The starting design is an 88-residue minibinder against translation initiation factor IF-1 from Tremblaya princeps.

Target: MHSAGFTQRPTIQGGRGMGTHRRRYVEQAQGVVTESLSNANFRVRLRDERTVTAYASGRMRQHSIRILPGDSVVVELTPYDPSRARIVFRLR

Starting design: ESEAEQVARIFTYAALETAKERAKEDPDLVSRFRIEDGKRAILGVRIDMDGSVEIVYLSEDLYSKEKADTIKKVIEKAIKEWQEEQAQ

Predicted starting complex, target first:
């Protein structure tokens, strides 16, 4: 009969192979849309006062989420091109 | 609720929605963000795609450990609320 283990720490079933994957990071940042540009691109001012050109994510475009100047947004930043970002969330 | 607390809740929801959207494509993806007052980095937290919360940076000059713990609790509460919504 197996004990309930009420005080037992969660057992991590040692992940041979599960612990070898490197985690990939994306950094999310908040900003405000300052300008609509062509082709669903937007100028966004981040909280650290940098300005980036951001495009709406495929999900946002598929759901026809409208983004207007003045909207607060969350963007994803990539280390490969610090002047470009992807809008992934529109704040209410 | 302070501005830092409001920002923490917002980033938490955004990270959770990103994880939900991207889990099939990249299950190892980790969203992270920093909470700043606009002058310098004050508190860095990381949210894994499974909802785990980790404090990776704390500025003792501007935030006490008590305030940072309060922010972590706001994040954990938002995660719990979001998970309850998903589970029904």
């Amino acid at each position: 009969m197996h004990s309930a283990g009420f005080t037992q720490r969660p057992t991590i079933q040692g992940g041979r192979g599960m612990g070898t994957h490197r985690r990939r990071y994306v950094e999310q940042a908040q900003g405000v849309v300052t300008e609509s540009l062509s082709n669903a691109n937007f100028r966004v001012r981040l909280r650290d006062e940098r300005t980036v050109t951001a495009y709406a994510s495929g999900r946002m475009r598929q759901h026809s989420i409208r983004i207007l100047p003045g909207d607060s947004v969350v963007v994803e930043l990539t280390p490969y091109d610090p002047s470009r970002a992807r809008i992934v969330f529109r704040l209410r | 609720e302070s501005e830092a607390e409001q920002v923490a809740r917002i980033f938490t929801y955004a990270a959770l929605e990103t994880a939900k959207e991207r889990a099939k494509e990249d299950p190892d993806l980790v969203s992270r963000f920093r909470i700043e007052d606009g002058k310098r980095a004050i508190l860095g937290v990381r949210i894994d795609m499974d909802g785990s919360v980790e404090i990776v940076y704390l500025s003792e000059d501007l935030y006490s450990k008590e305030k940072a713990d309060t922010i972590k609790k706001v994040i954990e509460k938002a995660i719990k609320e979001w998970q309850e919504e998903q589970a029904q």

The binder's first strand pairs with target Arg24, Val26 and Gln28 through the backbones of Val30 and Arg32. Its first helix lays Ile10, Phe11 and Ala14 across target Leu91, Val74 and Phe89, with salt bridges around them. All structures and outcomes here are computed predictions, untested by experiment.

## Step 1: Phe33His

Binder Phe33, on the first strand, rests against target Gln28. Predicted binding with Phe33His worsens. The variant cannot be placed reliably; smaller, more polar histidine may cover Gln28 less well.

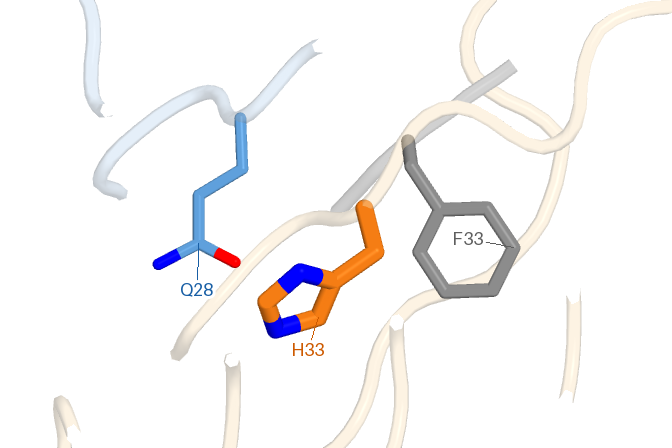
Phe33His beside target Gln28, with the old side chain gray, the new orange and the target blue. These views use one predicted model apiece and draw its polar contacts as dashes; only those that persist from model to model count as bonds in the text.

## Step 2: Glu36Phe

Further along that strand, Glu36 only grazes target Arg47 and Asp48. Put simply, Glu36Phe is predicted to make the binder stick more tightly, and it is kept. The ring lies against both residues, and binder Arg34 gains a salt bridge to Asp48. Replacing an acid near Asp48 with a broad packing surface plausibly helps.

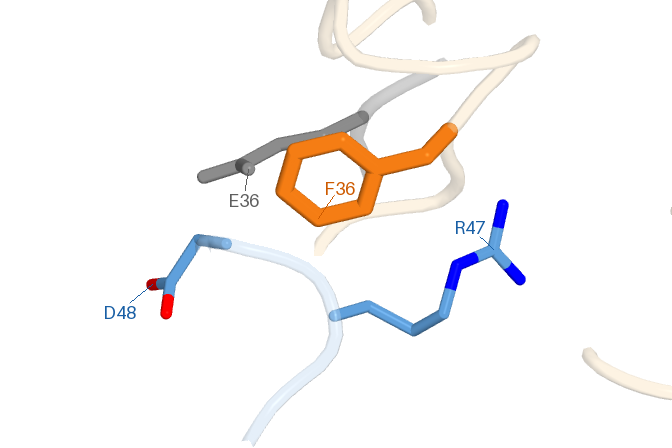
Glu36Phe beside target Arg47 and Asp48.

## Step 3: Tyr13Phe, Arg32Glu

Helix residue Tyr13 brushes target Phe89, while Arg32 pairs with target Val26 and Gln28. The probable effect of these mutations is a large impairment. No dependable complex emerges to show which is responsible.

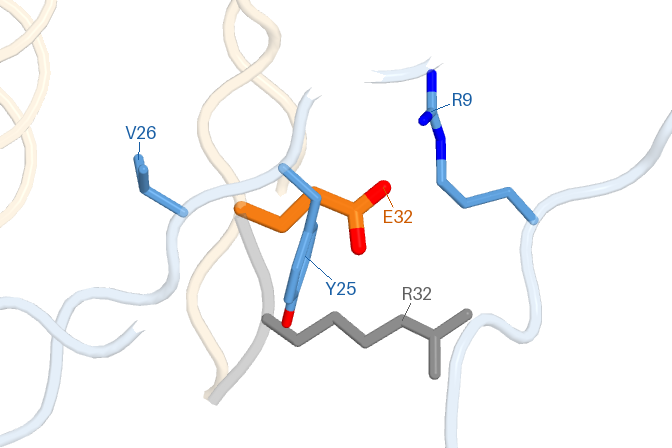
Arg32Glu with target Arg9, Tyr25 and Val26.

## Step 4: Gln6Tyr, Ile10Val, Ala14Leu

On the first helix, Gln6 has no lasting contact, Ile10 meets target Leu91, and Ala14 meets Phe89. This variant's predicted affinity is far higher than the parent's, and all three mutations carry forward. Tyr6 lies against target Leu91 and Arg92, hydrogen-bonding to the latter's backbone. Val10 meets Phe89, Leu14 spans Val74, Val88 and Phe89, and binder Asp26 gains a hydrogen bond to target Tyr80. Fuller coverage of the hydrophobic patch likely helps, though no single mutation can be credited.

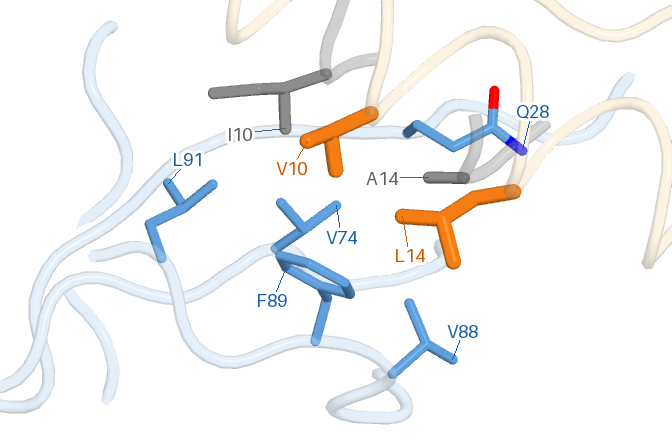
Ala14Leu and Ile10Val with target Val74, Val88, Phe89 and Leu91.

## Step 5: Val10Leu, Val30Asp, Asp37Gln

Binder Val10 touches target Phe89, Val30 lies against target Arg23 and Tyr25 within the strand pairing, and Asp37 has no stable partner. Modelled binding with these mutations worsens sharply. Placement becomes uncertain. Aspartate, a poor strand former, may disturb the pairing, but its effect is not isolated.

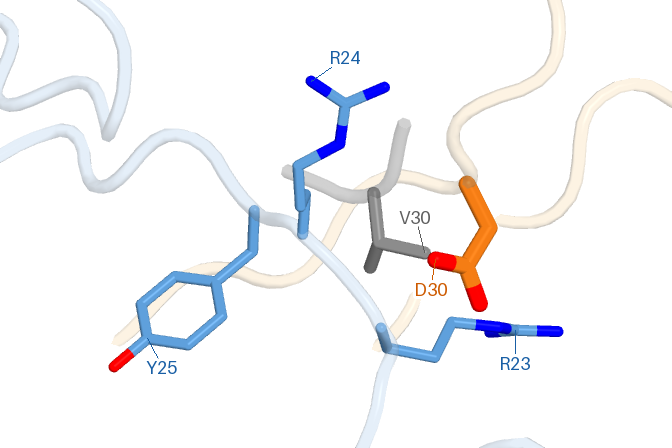
Val30Asp laid onto the parent's pose, with target Arg23, Arg24 and Tyr25.

## Step 6: Val10Ala

Binder Val10, against target Phe89, now changes alone. Val10Ala is expected to make the binder stick less tightly. Alanine still reaches Phe89 but probably buries less of it, and binder Asp26 loses its salt bridge to target Arg24.

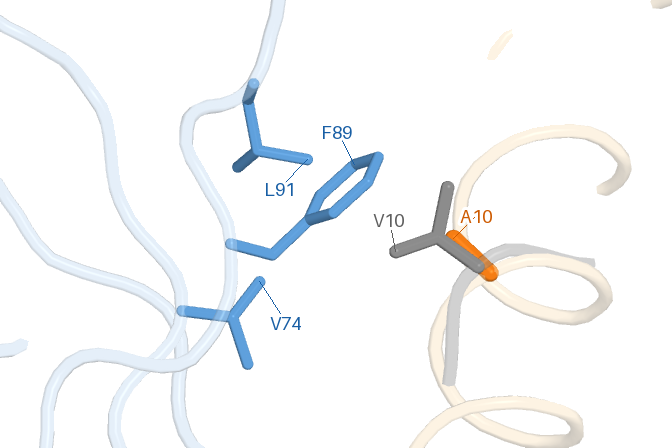
Val10Ala with target Val74, Phe89 and Leu91.

## Step 7: Val10Thr, Asp26His, Phe36Met

Binder Val10 contacts target Phe89, loop residue Asp26 bonds with Arg24 and Tyr80, and Phe36 covers Arg47 and Asp48. A large impairment is the computed result. Thr10 and Met36 keep their partners, but His26 merely leans on Tyr80, and binder Gly38 loses its backbone hydrogen bond to Arg47. Lost polar bonds and a hydroxyl in the hydrophobic patch could both contribute.

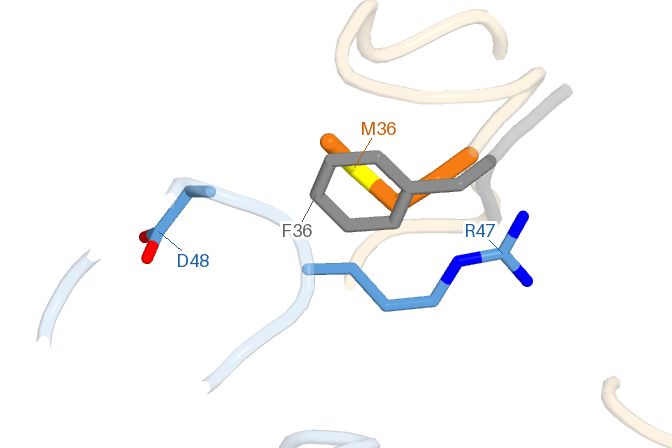
Phe36Met beside target Arg47 and Asp48.

## Step 8: Arg32Met, Val53Ala

Binder Arg32 lies along target Tyr25, while third-strand Val53 makes no persistent contact. Predicted affinity is higher, and this variant becomes the parent. Met32 preserves the Tyr25 contact and strand pairing. Ala53 pairs with the backbone of target Gly5 and Thr7 and touches Phe6, while binder Ser31 gains a hydrogen bond to target Gln28. Engaging the target's N-terminal tail may help, as may shedding positive charge near an arginine-rich surface.

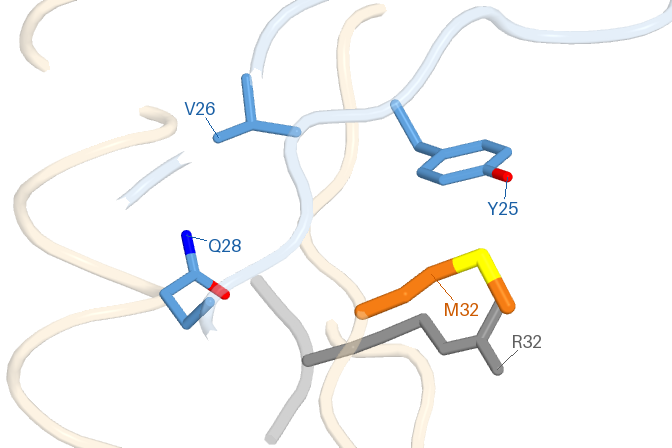
Arg32Met with target Tyr25, Val26 and Gln28.

## Step 9: Ser52Tyr

Third-strand Ser52 skims target Gly5. Predicted binding with Ser52Tyr holds, and the parent stays. Tyrosine reaches target Arg9 and Pro10, but losses elsewhere, including binder Ser31's hydrogen bond, may offset this.

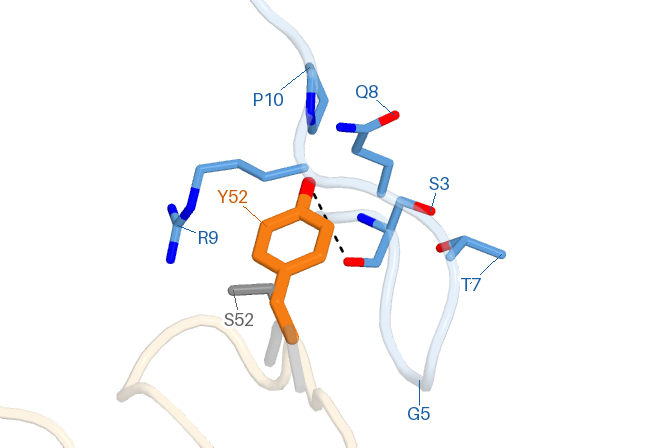
Ser52Tyr with target Gly5, Arg9 and Pro10.

## Step 10: Ala53Asn

Binder Ala53 adjoins target Gly5, Phe6 and Thr7. With Ala53Asn, the binder is predicted to stick much as before, and the parent stays. Asn53 has no lasting contact, suggesting that this position's hold on the tail contributes little.

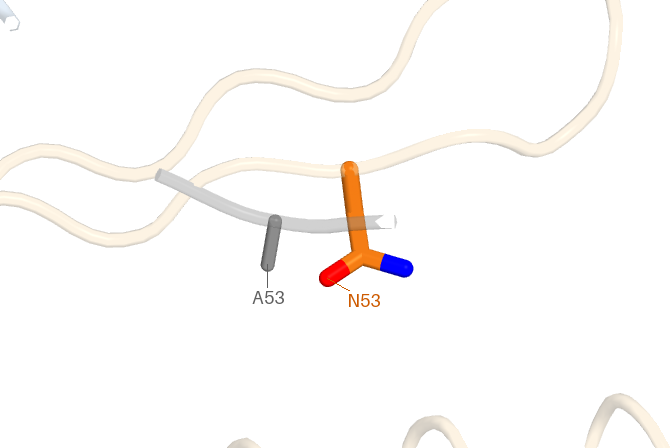
Ala53Asn, with the parent laid onto the new pose and no target residue close enough to draw.

## Step 11: Phe11Tyr, Arg22Val

On the first helix, Phe11 nestles against target Gln28, Ala29, Gln30 and Val74, while Arg22 forms a salt bridge with target Glu76 near Arg86. The pair's probable effect is a severe impairment. Tyr11 hydrogen-bonds to the Gln30 backbone but loses packing against Ala29 and Gln30, and Val22 loses touch with the target. Either loss could explain the result.

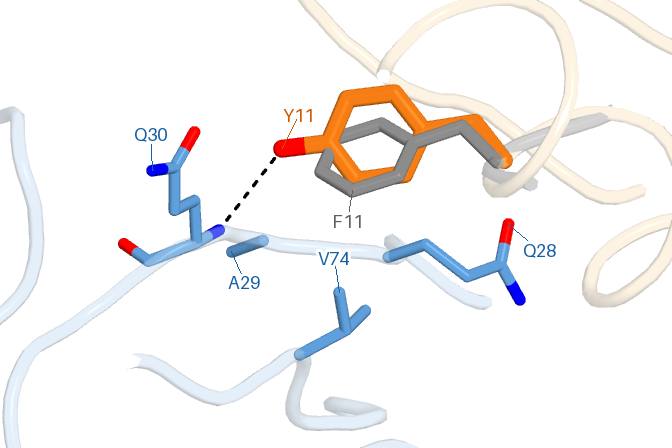
Phe11Tyr with target Gln28, Ala29, Gln30 and Val74.

## Step 12: Arg22Met

Binder Arg22 faces both the opposite charge of target Glu76 and the like charge of Arg86. The Arg22Met variant has higher computed affinity than the parent and replaces it. Methionine settles against target Tyr80. That packing and relief from repulsion apparently outweigh the lost salt bridge; valine may be too short to do likewise.

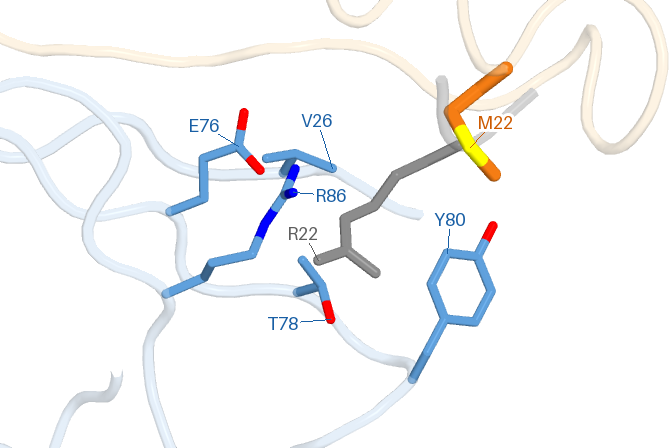
Arg22Met with target Glu76, Tyr80 and Arg86.

## Step 13: Arg34Phe

First-strand Arg34 forms salt bridges with target Glu27 and Asp48, near Arg50. Predicted binding with Arg34Phe worsens greatly. The binder shifts, and the ring meets target Arg9 and Pro10 instead. The salt bridges likely help hold the binder in place.

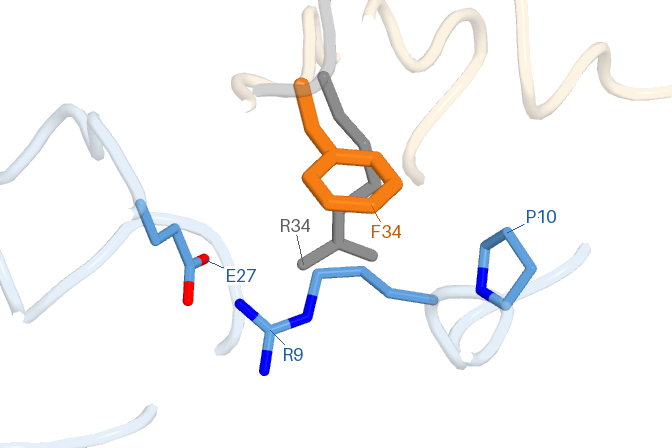
Arg34Phe with target Arg9, Pro10 and Glu27, the parent laid onto the new pose.

## Step 14: Tyr6Asp, Thr18Tyr, Ile75Leu

Binder Tyr6 holds target Leu91 and Arg92, Thr18 touches Val26 and hydrogen-bonds to target Glu76, and second-helix Ile75 meets target Phe6. Together, the mutations are expected to make the binder stick far less tightly. No reliable arrangement is found; losing the Tyr6 ring or crowding position 18 might be responsible.

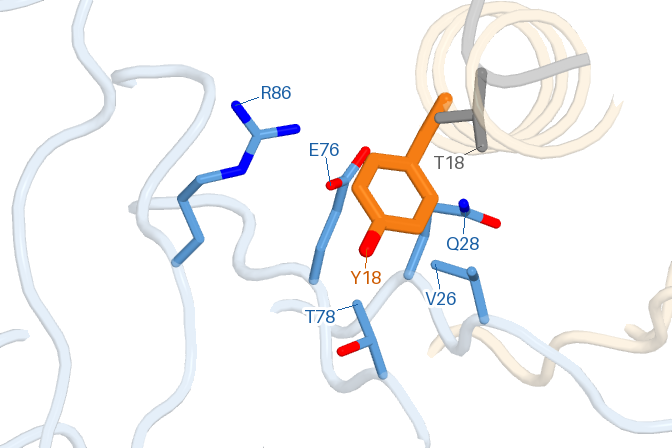
Thr18Tyr laid onto the parent's pose, with target Val26, Gln28 and Glu76.

## Step 15: Met22Glu, Leu29Asp, Glu54Gly

Binder Met22 contacts target Tyr80, first-strand Leu29 covers Arg24, Tyr25 and Val26, and third-strand Glu54 grazes the target's tail. The prediction is a large impairment. With the complex uncertain, contacts offer no explanation, although acids seem poor substitutes for nonpolar packing and glycine can loosen a strand.

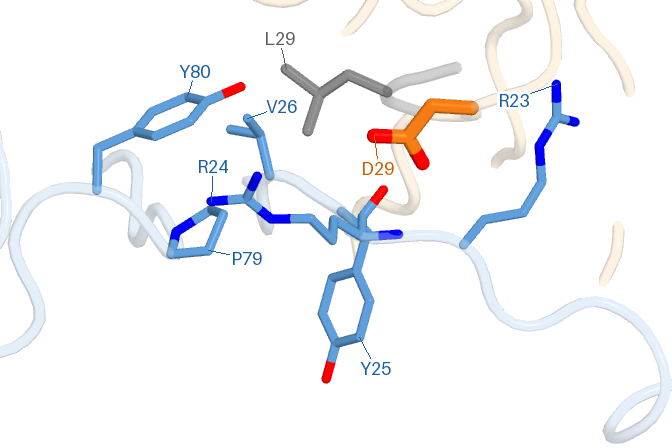
Leu29Asp laid onto the parent's pose, with target Arg24, Tyr25, Val26 and Tyr80.

## Step 16: Phe11Ser, Ser31Ile, Val56Leu

Binder Phe11 sits between target Gln28–Gln30 and Val74, Ser31 hydrogen-bonds to Gln28, and third-strand Val56 lacks a regular target partner. Modelled affinity is far lower than the parent's. The binder shifts, leaving Ser11 in marginal contact with Gln28, Ile31 just brushing Val26, and Leu56 unengaged. Loss of the Phe11 ring is a plausible cause, though not an isolated one.

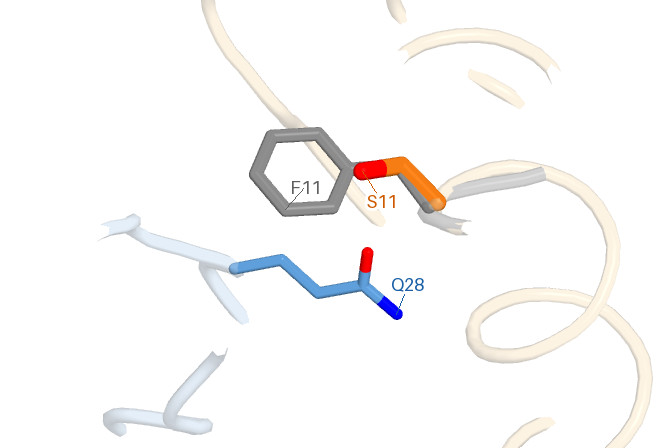
Phe11Ser beside target Gln28, the parent laid onto the new pose.

## The resulting design

The best design comes from step 12 and carries Gln6Tyr, Ile10Val, Ala14Leu, Arg22Met, Arg32Met, Glu36Phe and Val53Ala. Its interface is confidently modelled, and its predicted binding is far better than the starting design's.

Final design: ESEAEYVARVFTYLALETAKEMAKEDPDLVSMFRIFDGKRAILGVRIDMDGSAEIVYLSEDLYSKEKADTIKKVIEKAIKEWQEEQAQ

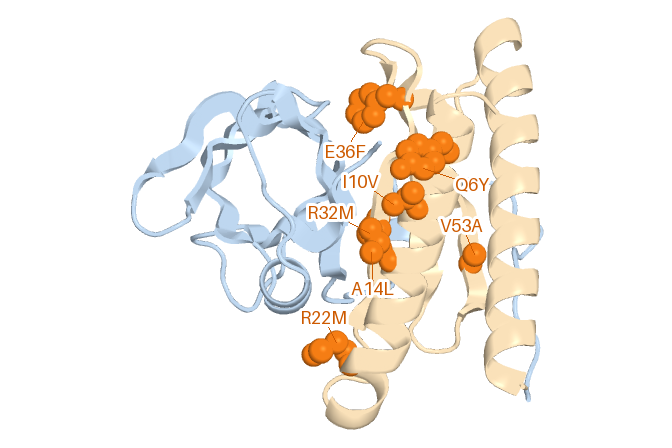
The final complex, with the target pale blue, the binder pale orange and the mutated side chains as orange spheres.

The predictions favor a helix that covers the target's Val74, Val88, Phe89 and Leu91 with largely nonpolar side chains: tyrosine at binder position 6, valine over alanine at 10, phenylalanine at 11 and leucine at 14. Methionine suits position 22, beside target Tyr80. They also favor a strand paired through binder positions 30 and 32, with nonpolar residues there and at 29, phenylalanine at 33 and 36, and arginine at 34 facing target Glu27 and Asp48. Binder positions 52 and 53, near the target's tail, appear tolerant.

The clearest things to avoid are losing the salt bridges at 34, shrinking position 10 to alanine and placing histidine at 33. Acids at packing positions, replacement of Phe11 and loss of Asp26's polar bonds also look unfavorable, though that evidence comes only from combined mutations.